Biochemist: The target is an AAA family ATPase from Bacillota, possibly a single domain of it: MGSLRFTQENQNILFIGTSGVGKTHLATAIGIEGCKQGISTQFIRCSDLINKLQTARVQGRSEEVLRRYARFQILIIDEIGYLPIESVGAKLFFQLIERRYERKSTIITTNIPLSKWGNTFSDKMLANAILDRLVHHAKVIRITGRSY

The starting antibody Fv, numbered sequentially along each chain, is: VH: DVQLQESGPSLVKPSQTLSLTCSVTGDSGRIFVLSWIRKFPGNRLEYMGYVASDGNVGYNPSLKSRISITRDTSKNQYYLDLNSVTTEDTATYYCANTFRGYWGQGTLVTVSA VL: DIVLTQSPATLSVTPGNSVSLSCRASQSVLSLLHWYQQKSHESPRLLIKYARSLESGIPSRFRGRGRGTRFRLSINSVETEDFGMYFCQQLLSNSATFGGGTKLEIK

Structure prediction before any mutation:
Amino acid sequence: MGSLRFTQENQNILFIGTSGVGKTHLATAIGIEGCKQGISTQFIRCSDLINKLQTARVQGRSEEVLRRYARFQILIIDEIGYLPIESVGAKLFFQLIERRYERKSTIITTNIPLSKWGNTFSDKMLANAILDRLVHHAKVIRITGRSY
Amino acid sequence: DVQLQESGPSLVKPSQTLSLTCSVTGDSGRIFVLSWIRKFPGNRLEYMGYVASDGNVGYNPSLKSRISITRDTSKNQYYLDLNSVTTEDTATYYCANTFRGYWGQGTLVTVSA
Amino acid sequence: DIVLTQSPATLSVTPGNSVSLSCRASQSVLSLLHWYQQKSHESPRLLIKYARSLESGIPSRFRGRGRGTRFRLSINSVETEDFGMYFCQQLLSNSATFGGGTKLEIK
């Protein structure tokens, strides 16, 4: 993790644990190390990303915004599953994940265990496709402990 | 390493329920979604539906009133029930994970009196 | 629901030549489209997933292209083992529709 070797093979990282156990802090620490090494890195909350993609769609700029977020070598998407992502947002999110698949590294934080991934999206077929694209080349890290 | 195997009757009478089992061996952790697909005479494929590891199901709308897909996680088995069959339900039935490319061998079910 | 139209219905080719198979969706399926090969008496074999990703173990002579409503499967230098049926499938909706298939046969 501190060596950022996962970026050399375009691997993803999924931090899974209950709210408040330090998932965001660990993901942010990786982002800071990426910046120190000159690796293009972006942190964004999942809800903000979805809102940005939906706004771009309404404005006819989806392709521009998708390309922008697809280019970061490390993209950190924080708090997937806080609220279920509706169908339009899920389609946009899938398109982003598909563009990054095997080309860039994506870091996800979530309180939703993989066994309940269907709860992250209202569209279950897209949820399945998104998970498939995310975890095929991923390190899944479960974080346990007390909430702070 | 993952193997899928369909089992069940090869002959079912009209109006009965067609019941099939899919047994999964070799990797209980890799199947997020288990689907049922059938191939009719004439090489037409129809997706029937799925059950996900979290228990959620999704059915083809054309079958929704007649189909039930369930699972038993302790046995790593998946089940298809299709009610009120007719001769038009004669097909080869597959269980599959279409996201990972795992398919069973298929089982031919004939519906006739 | 979403209809997938494959063309041509039958494609005759001499081994060594290249071919391209078409799949058109009645509405956008994004890139949620898989390609399968099915030979007589065998189960479908996944070739391409998500429109363009070559499945592990599939020869590099297979290539998928497309997004939205128009998709193509190309086979460079067709080999005798490539003859059979080819299907596309959309995975956007619960109907997860298959196309009607293209038969690839020896000329």

Structural biologist: All the structures and effects we discuss are predictions, with no binding measurements behind them.

Biochemist: The first mutant has L:Leu30Ile in CDR-L1 and L:Leu92Ile in CDR-L3. What happens?

Structural biologist: Both leucines rest against the target's Lys91. The mutant ranks worse than the parent sequence, which we keep. Both isoleucines still reach Lys91, and L:Ile30 adds Gln95, so the contacts don't explain the decline. Branching nearer the backbone may suit one of these sites poorly.

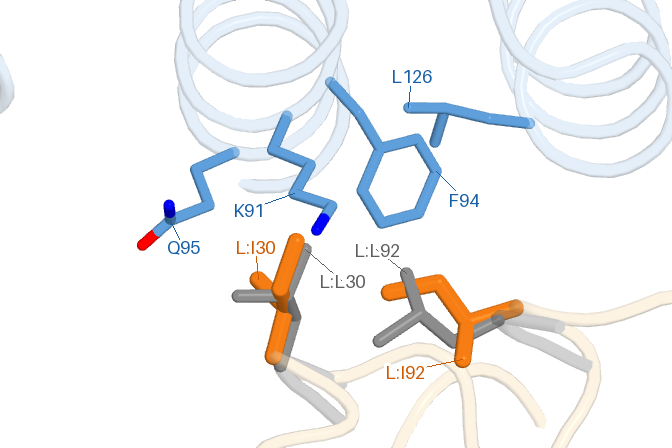
L:Leu30Ile and L:Leu92Ile near Lys91, Phe94, Gln95 and Leu126, with old side chains gray, new ones orange and target residues blue. These views use one predicted model apiece and draw its polar contacts as dashes; the text goes by what most predictions agree on, which may be fewer bonds.

Biochemist: What about L:Ser31Tyr with L:Leu91Val?

Structural biologist: L:Ser31 only grazes the target's Phe94 and Glu98, while L:Leu91 lies against Met125. Predicted affinity decreases sharply, and the binder has no reliable placement. Tyrosine might crowd the target helix, or valine might fall short of Met125, but I can't separate the two.

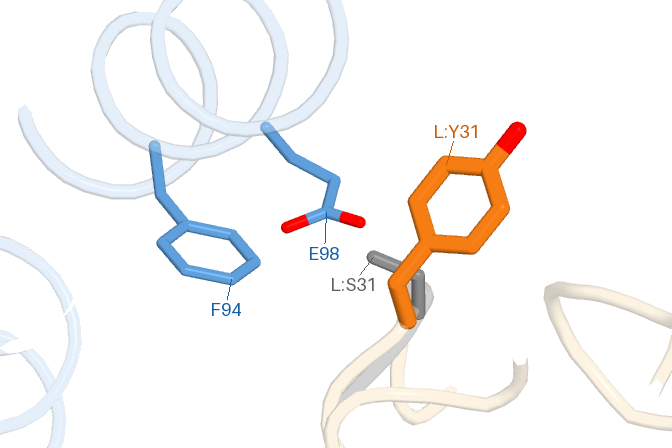
L:Ser31Tyr beside the target's Phe94 and Glu98.

Biochemist: And L:Ser93Thr alone, in CDR-L3?

Structural biologist: The serine hardly reaches Met125. The mutant scores level with the parent sequence and isn't adopted. Threonine is just as peripheral, so its extra methyl group probably has little to meet.

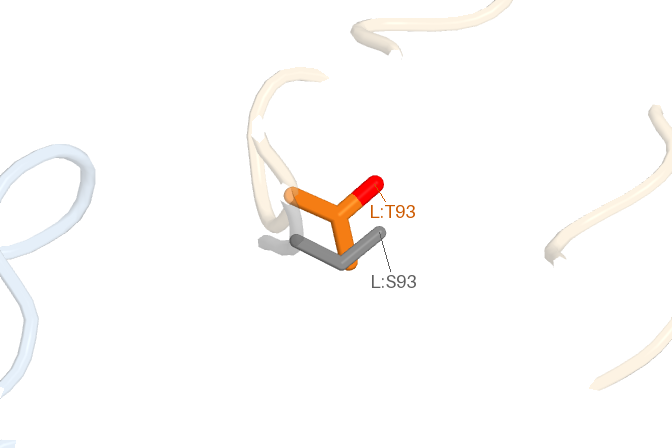
L:Ser93Thr, with no target residue near enough to draw.

Biochemist: Suppose we combine H:Ile31Leu and H:Val33Ile in CDR-H1 with L:Ser53Glu in CDR-L2.

Structural biologist: H:Ile31 has no consistent contact, H:Val33 touches Asn128, and L:Ser53 hydrogen-bonds to Arg133. This is a better predicted binder, and it becomes the parent sequence. H:Leu31 stays unengaged, H:Ile33 reaches Met125 as well as Asn128, and L:Glu53 forms a salt bridge with Arg133, despite the like-charged Glu102 nearby. Elsewhere, H:Asp54 pairs with Lys124 and L:Ser31 hydrogen-bonds to Glu98. Both the charge pairing and the added packing could help, though no single replacement can take the credit.

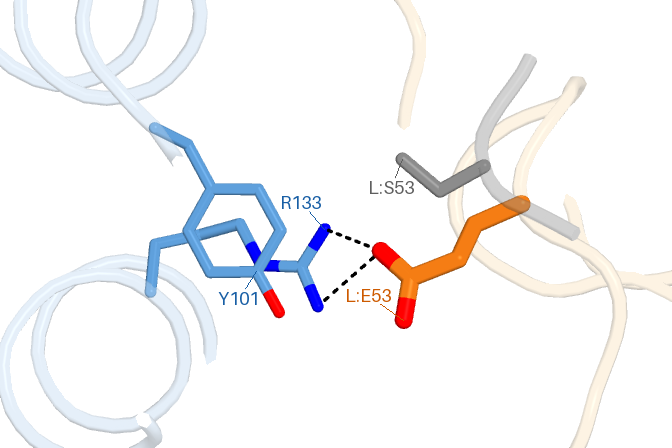
L:Ser53Glu with the target's Tyr101 and Arg133.

Biochemist: How does H:Ile33Ser with L:Tyr50Gln fare?

Structural biologist: H:Ile33 covers Met125 and Asn128. L:Tyr50, in CDR-L2, lies against Phe94, Asp132 and Arg133 and hydrogen-bonds to Asp132. The mutant is far inferior by the score, with no dependable binding geometry. Putting smaller polar side chains at both sites presumably removes too much packing surface.

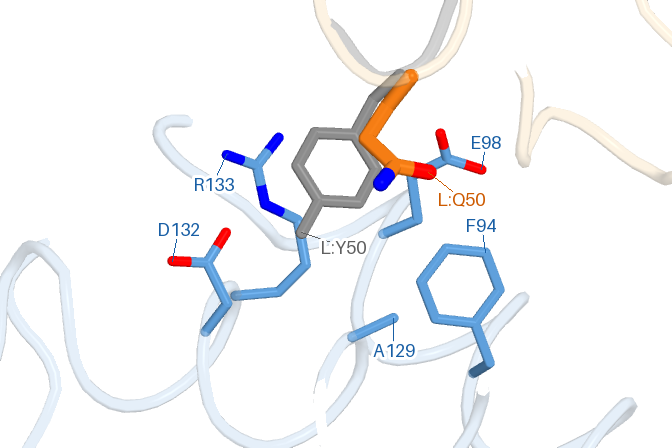
L:Tyr50Gln, laid onto the parent's pose, near Phe94, Glu98, Ala129, Asp132 and Arg133.

Biochemist: What does L:Glu53Tyr do by itself?

Structural biologist: The glutamate pairs with Arg133 and sits close to Glu102. Its replacement ranks much worse, so glutamate stays. Tyrosine meets the target's Tyr101 and hydrogen-bonds to Glu98, but the Arg133 salt bridge disappears, as does the bond from L:Ser31 to Glu98. L:Lys49 gains a salt bridge with Asp132, while L:Arg52 ends up near the like-charged Arg103. I infer that a ring here is a poor exchange for a charged partner to Arg133.

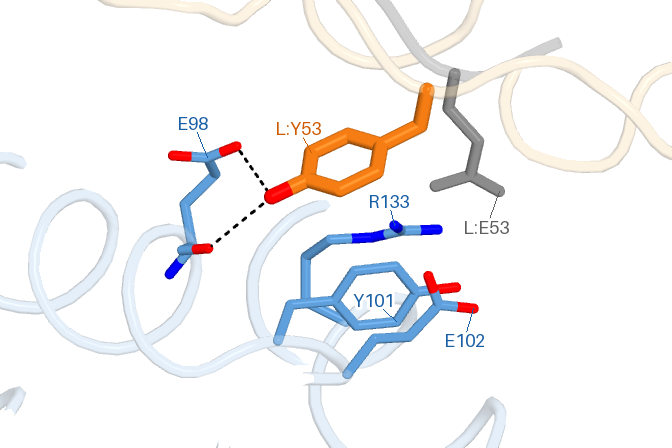
L:Glu53Tyr among the target's Glu98, Tyr101, Glu102 and Arg133.

Biochemist: And H:Arg30Tyr, in CDR-H1?

Structural biologist: The arginine makes no lasting contact with the target. Predicted affinity increases, and the tyrosine joins the parent sequence. Its ring settles against Leu114 and Val135, and neighbouring H:Leu31 now touches Asn128. This nonpolar patch probably suits an aromatic ring better than a flexible, charged side chain.

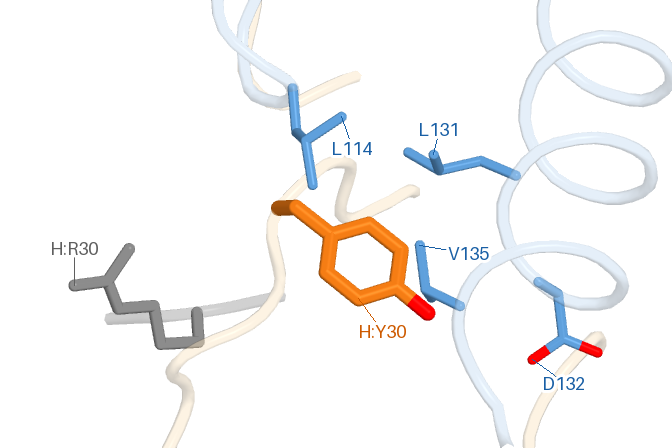
H:Arg30Tyr near Leu114, Leu131, Asp132 and Val135, with the old binder laid onto the new pose.

Biochemist: What comes of H:Asn56Asp in CDR-H2 together with L:Ser31Thr?

Structural biologist: H:Asn56 leans on Lys124, and L:Ser31 hydrogen-bonds to Glu98. The ranking is essentially unchanged, so neither is carried forward. The aspartate adds a salt bridge to Lys124, while the threonine touches Glu98 without the hydrogen bond. A gain and a loss may cancel, or both may be negligible.

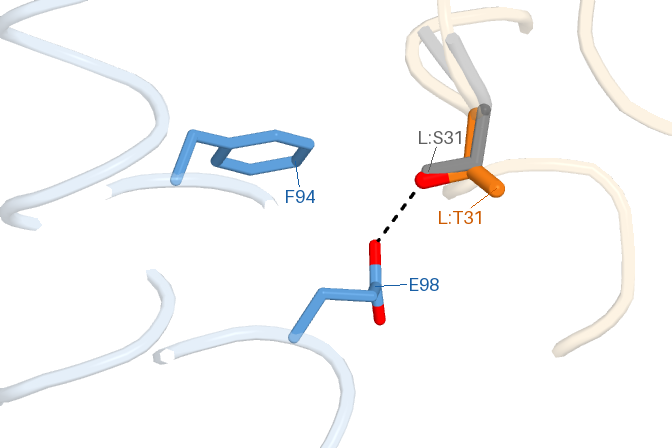
L:Ser31Thr next to the target's Phe94 and Glu98.

Biochemist: Take L:Tyr50Ala with L:Leu92Arg.

Structural biologist: L:Tyr50 contacts Phe94 and Arg133 and hydrogen-bonds to Asp132, and L:Leu92 sits against Lys91 and Leu126. The result is a much poorer predicted binder, with no convincing pose. Alanine removes the ring and its hydroxyl, and arginine would bring positive charge close to Lys91. Either could be responsible.

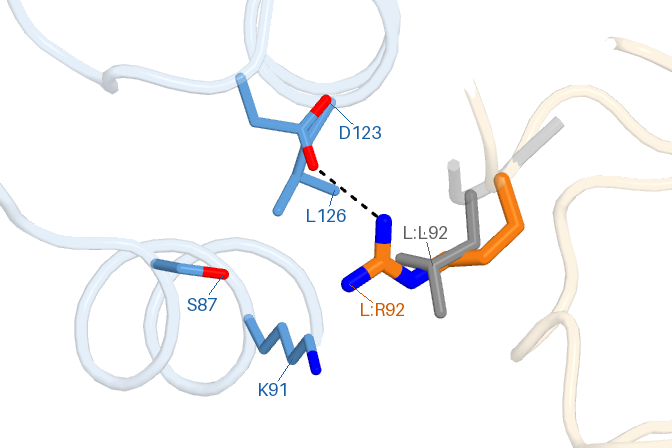
L:Leu92Arg near the target's Ser87, Lys91, Asp123 and Leu126.

Biochemist: What about H:Tyr30Thr, H:Ile33Leu and H:Tyr50Ser together?

Structural biologist: H:Tyr30 covers Leu114 and Val135, H:Ile33 meets Met125 and Asn128, and H:Tyr50, in CDR-H2, lies along Lys124 and Met125. This mutant scores far below the parent sequence. H:Leu33 keeps the same partners, but H:Thr30 loses steady contact and H:Ser50 only brushes Met125. H:Leu31 also leaves Asn128. The missing rings are the likeliest cause, and new contacts from H:Phe32 to Leu131 and H:Arg100 to Asp132 don't compensate.

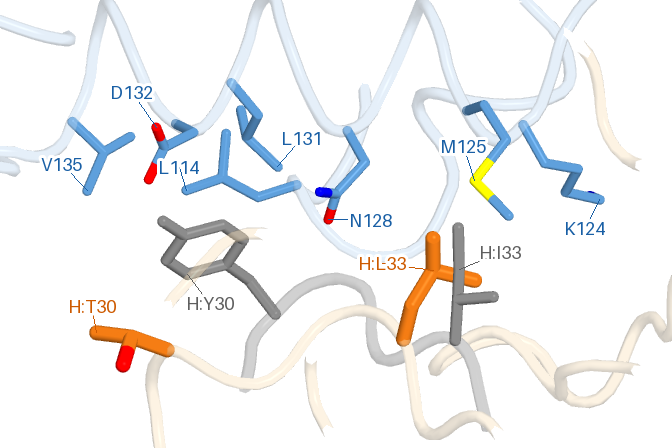
H:Ile33Leu and H:Tyr30Thr with Leu114, Lys124, Met125, Asn128, Leu131, Asp132 and Val135.

Biochemist: How about L:Asn94Asp, in CDR-L3?

Structural biologist: The asparagine hydrogen-bonds to the backbone of Lys124 and Met125. Predicted affinity holds about steady, and the parent sequence stands. Aspartate keeps the bond to Met125 but not to Lys124, so the site seems to tolerate the charge without profiting from it in this setting.

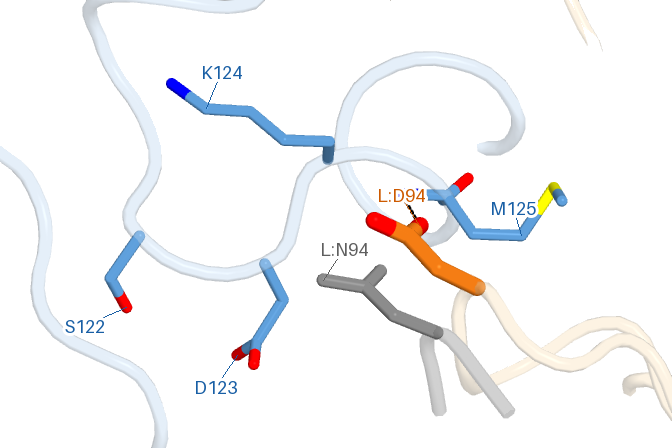
L:Asn94Asp beside the target's Ser122, Asp123, Lys124 and Met125.

Biochemist: And L:Ser93Thr again, on the current parent sequence?

Structural biologist: The serine still only skims Met125. Once more the two rank about equally, and serine stays. Threonine comes no further into the interface, which fits a position at its edge.

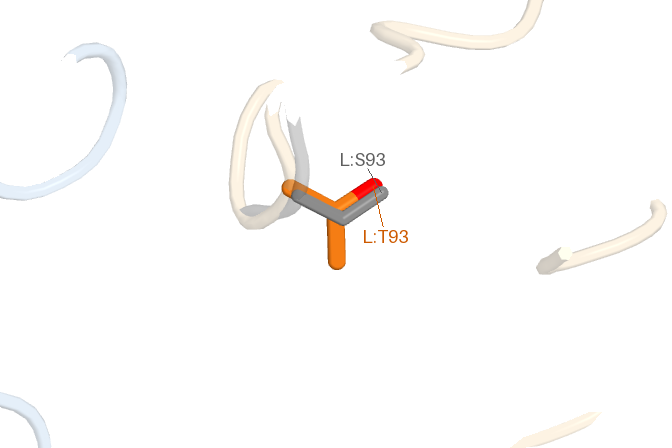
L:Ser93Thr, with no target residue within drawing range.

Biochemist: What if H:Asn56Asp and L:Asn94Asp come together?

Structural biologist: H:Asn56 rests on Lys124, and L:Asn94 bonds to the backbone of Lys124 and Met125. The pair is superior by the score and enters the parent sequence. H:Asp56 forms a salt bridge with Lys124, and H:Ala52 now touches that lysine too. L:Asp94 holds both backbone bonds and fits against Asp123, Lys124 and Met125, although Asp123 shares its charge. Since L:Asn94Asp alone makes no clear difference, the salt bridge probably contributes, but it may need both replacements to pay off.

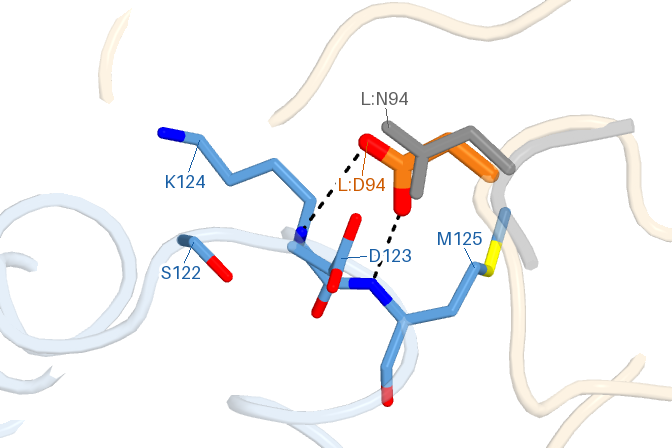
L:Asn94Asp with Ser122, Asp123, Lys124 and Met125 of the target.

Biochemist: Consider L:Leu30Val, L:Glu53Tyr and L:Leu92Ile.

Structural biologist: L:Leu30 spans Lys91, Phe94 and Gln95, L:Glu53 pairs with Arg133, and L:Leu92 touches Lys91 and Leu126. Predicted affinity decreases greatly. Valine no longer reaches Lys91, isoleucine loses Leu126, and tyrosine trades the salt bridge for contact with Tyr101. L:Glu53Tyr is very costly alone and could account for the drop, so the cost of the other two is uncertain.

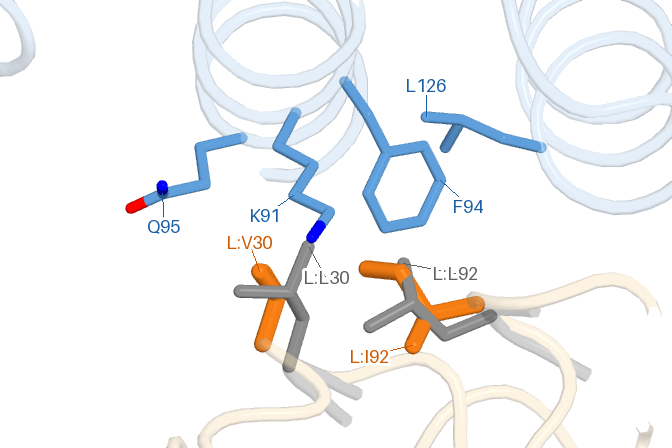
L:Leu30Val and L:Leu92Ile near Lys91, Phe94, Gln95 and Leu126.

Biochemist: What is the effect of H:Arg100Glu, in CDR-H3?

Structural biologist: The arginine forms a salt bridge with Asp132. The mutant ranks far worse and can't be placed on the target with confidence. Reversing the charge probably turns attraction to Asp132 into repulsion, though this doesn't tell us how a neutral residue would fare.

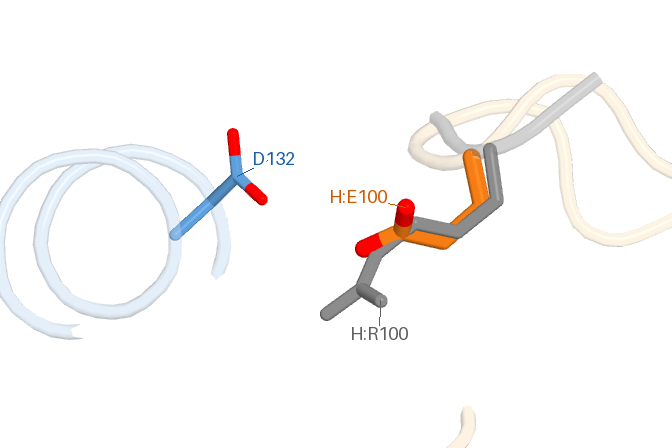
H:Arg100Glu, laid onto the parent's pose, by the target's Asp132.

Biochemist: And H:Leu31Gln, H:Tyr50Gln and L:Leu92Phe?

Structural biologist: H:Leu31 touches Asn128, H:Tyr50 lies against Lys124 and Met125, and L:Leu92 meets Lys91 and Leu126. Together the replacements give a far poorer predicted binder whose pose is uncertain. The glutamines may weaken nonpolar packing, and phenylalanine may be too bulky, but their effects can't be told apart.

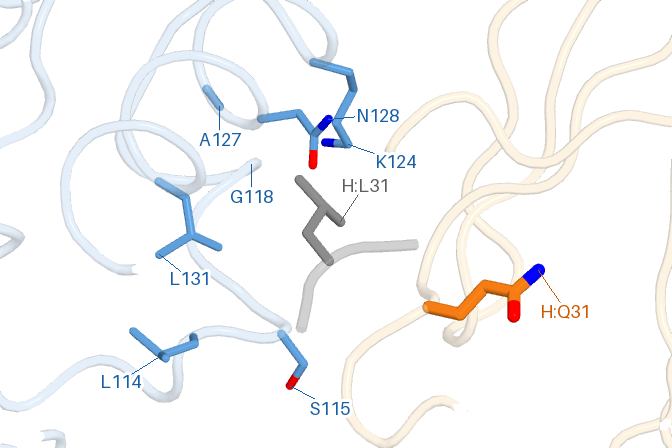
H:Leu31Gln, laid onto the parent's pose, near Leu114, Ser115, Lys124, Ala127, Asn128 and Leu131.

Biochemist: What about H:Gly29Arg in CDR-H1 with L:Ser93Asp?

Structural biologist: The glycine just grazes Ser115, as the serine does Met125. The mutant scores about the same as the parent sequence, which we retain. The arginine finds no steady partner, and the aspartate only brushes Asp123 and Met125. H:Phe32 gains contact with Leu114, Ser115 and Leu131, while H:Leu31, H:Ala52 and L:Leu92 lose Asn128, Lys124 and Leu126 respectively. Those shifts may offset each other.

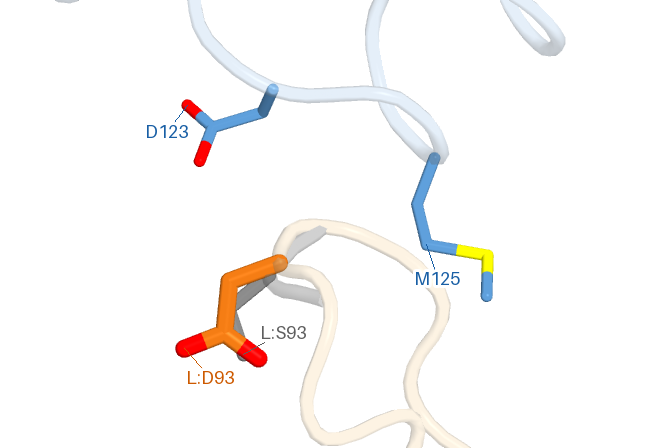
L:Ser93Asp near the target's Asp123 and Met125.

Biochemist: Which design is best overall?

Structural biologist: The one carrying H:Arg30Tyr, H:Ile31Leu, H:Val33Ile, H:Asn56Asp, L:Ser53Glu and L:Asn94Asp. It ranks far better than the starting Fv, and its interface is confidently predicted. Its sequence is: VH: DVQLQESGPSLVKPSQTLSLTCSVTGDSGYLFILSWIRKFPGNRLEYMGYVASDGDVGYNPSLKSRISITRDTSKNQYYLDLNSVTTEDTATYYCANTFRGYWGQGTLVTVSA VL: DIVLTQSPATLSVTPGNSVSLSCRASQSVLSLLHWYQQKSHESPRLLIKYARELESGIPSRFRGRGRGTRFRLSINSVETEDFGMYFCQQLLSDSATFGGGTKLEIK

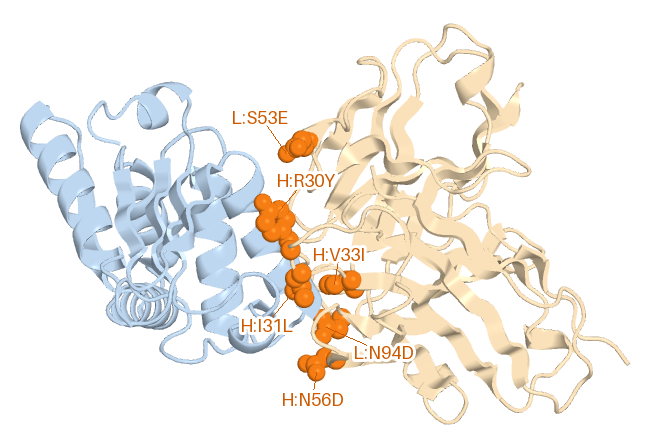
The final complex, with the target pale blue, the binder pale orange and side chains that differ from the start as orange spheres.

Biochemist: So what does this target want from a binder?

Structural biologist: The predictions favor complementary charges around a well-packed center. That means arginine at H:100 facing Asp132, glutamate at L:53 facing Arg133, and aspartates at H:54 and H:56 around Lys124. Aspartate at L:94 bonds to the target backbone and is favored in company with H:Asp56.

For packing, they favor tyrosine at H:30 over Leu114 and Val135. The best design also has H:Ile33, H:Tyr50 and H:Phe99 around Met125, L:Tyr50 against Phe94 and Arg133, leucines at L:30 and L:92 by Lys91, and a small L:Ser31 bonding to Glu98. H:Phe99 is never varied, and the evidence for the others comes from combined replacements. L:93 seems to offer little.

The clearest things to avoid are negative charge at H:100 and tyrosine at L:53. Every mutant that shrinks either Tyr50 or replaces L:Leu92 also ranks worse, always alongside other changes, so the predictions favor leaving those in place.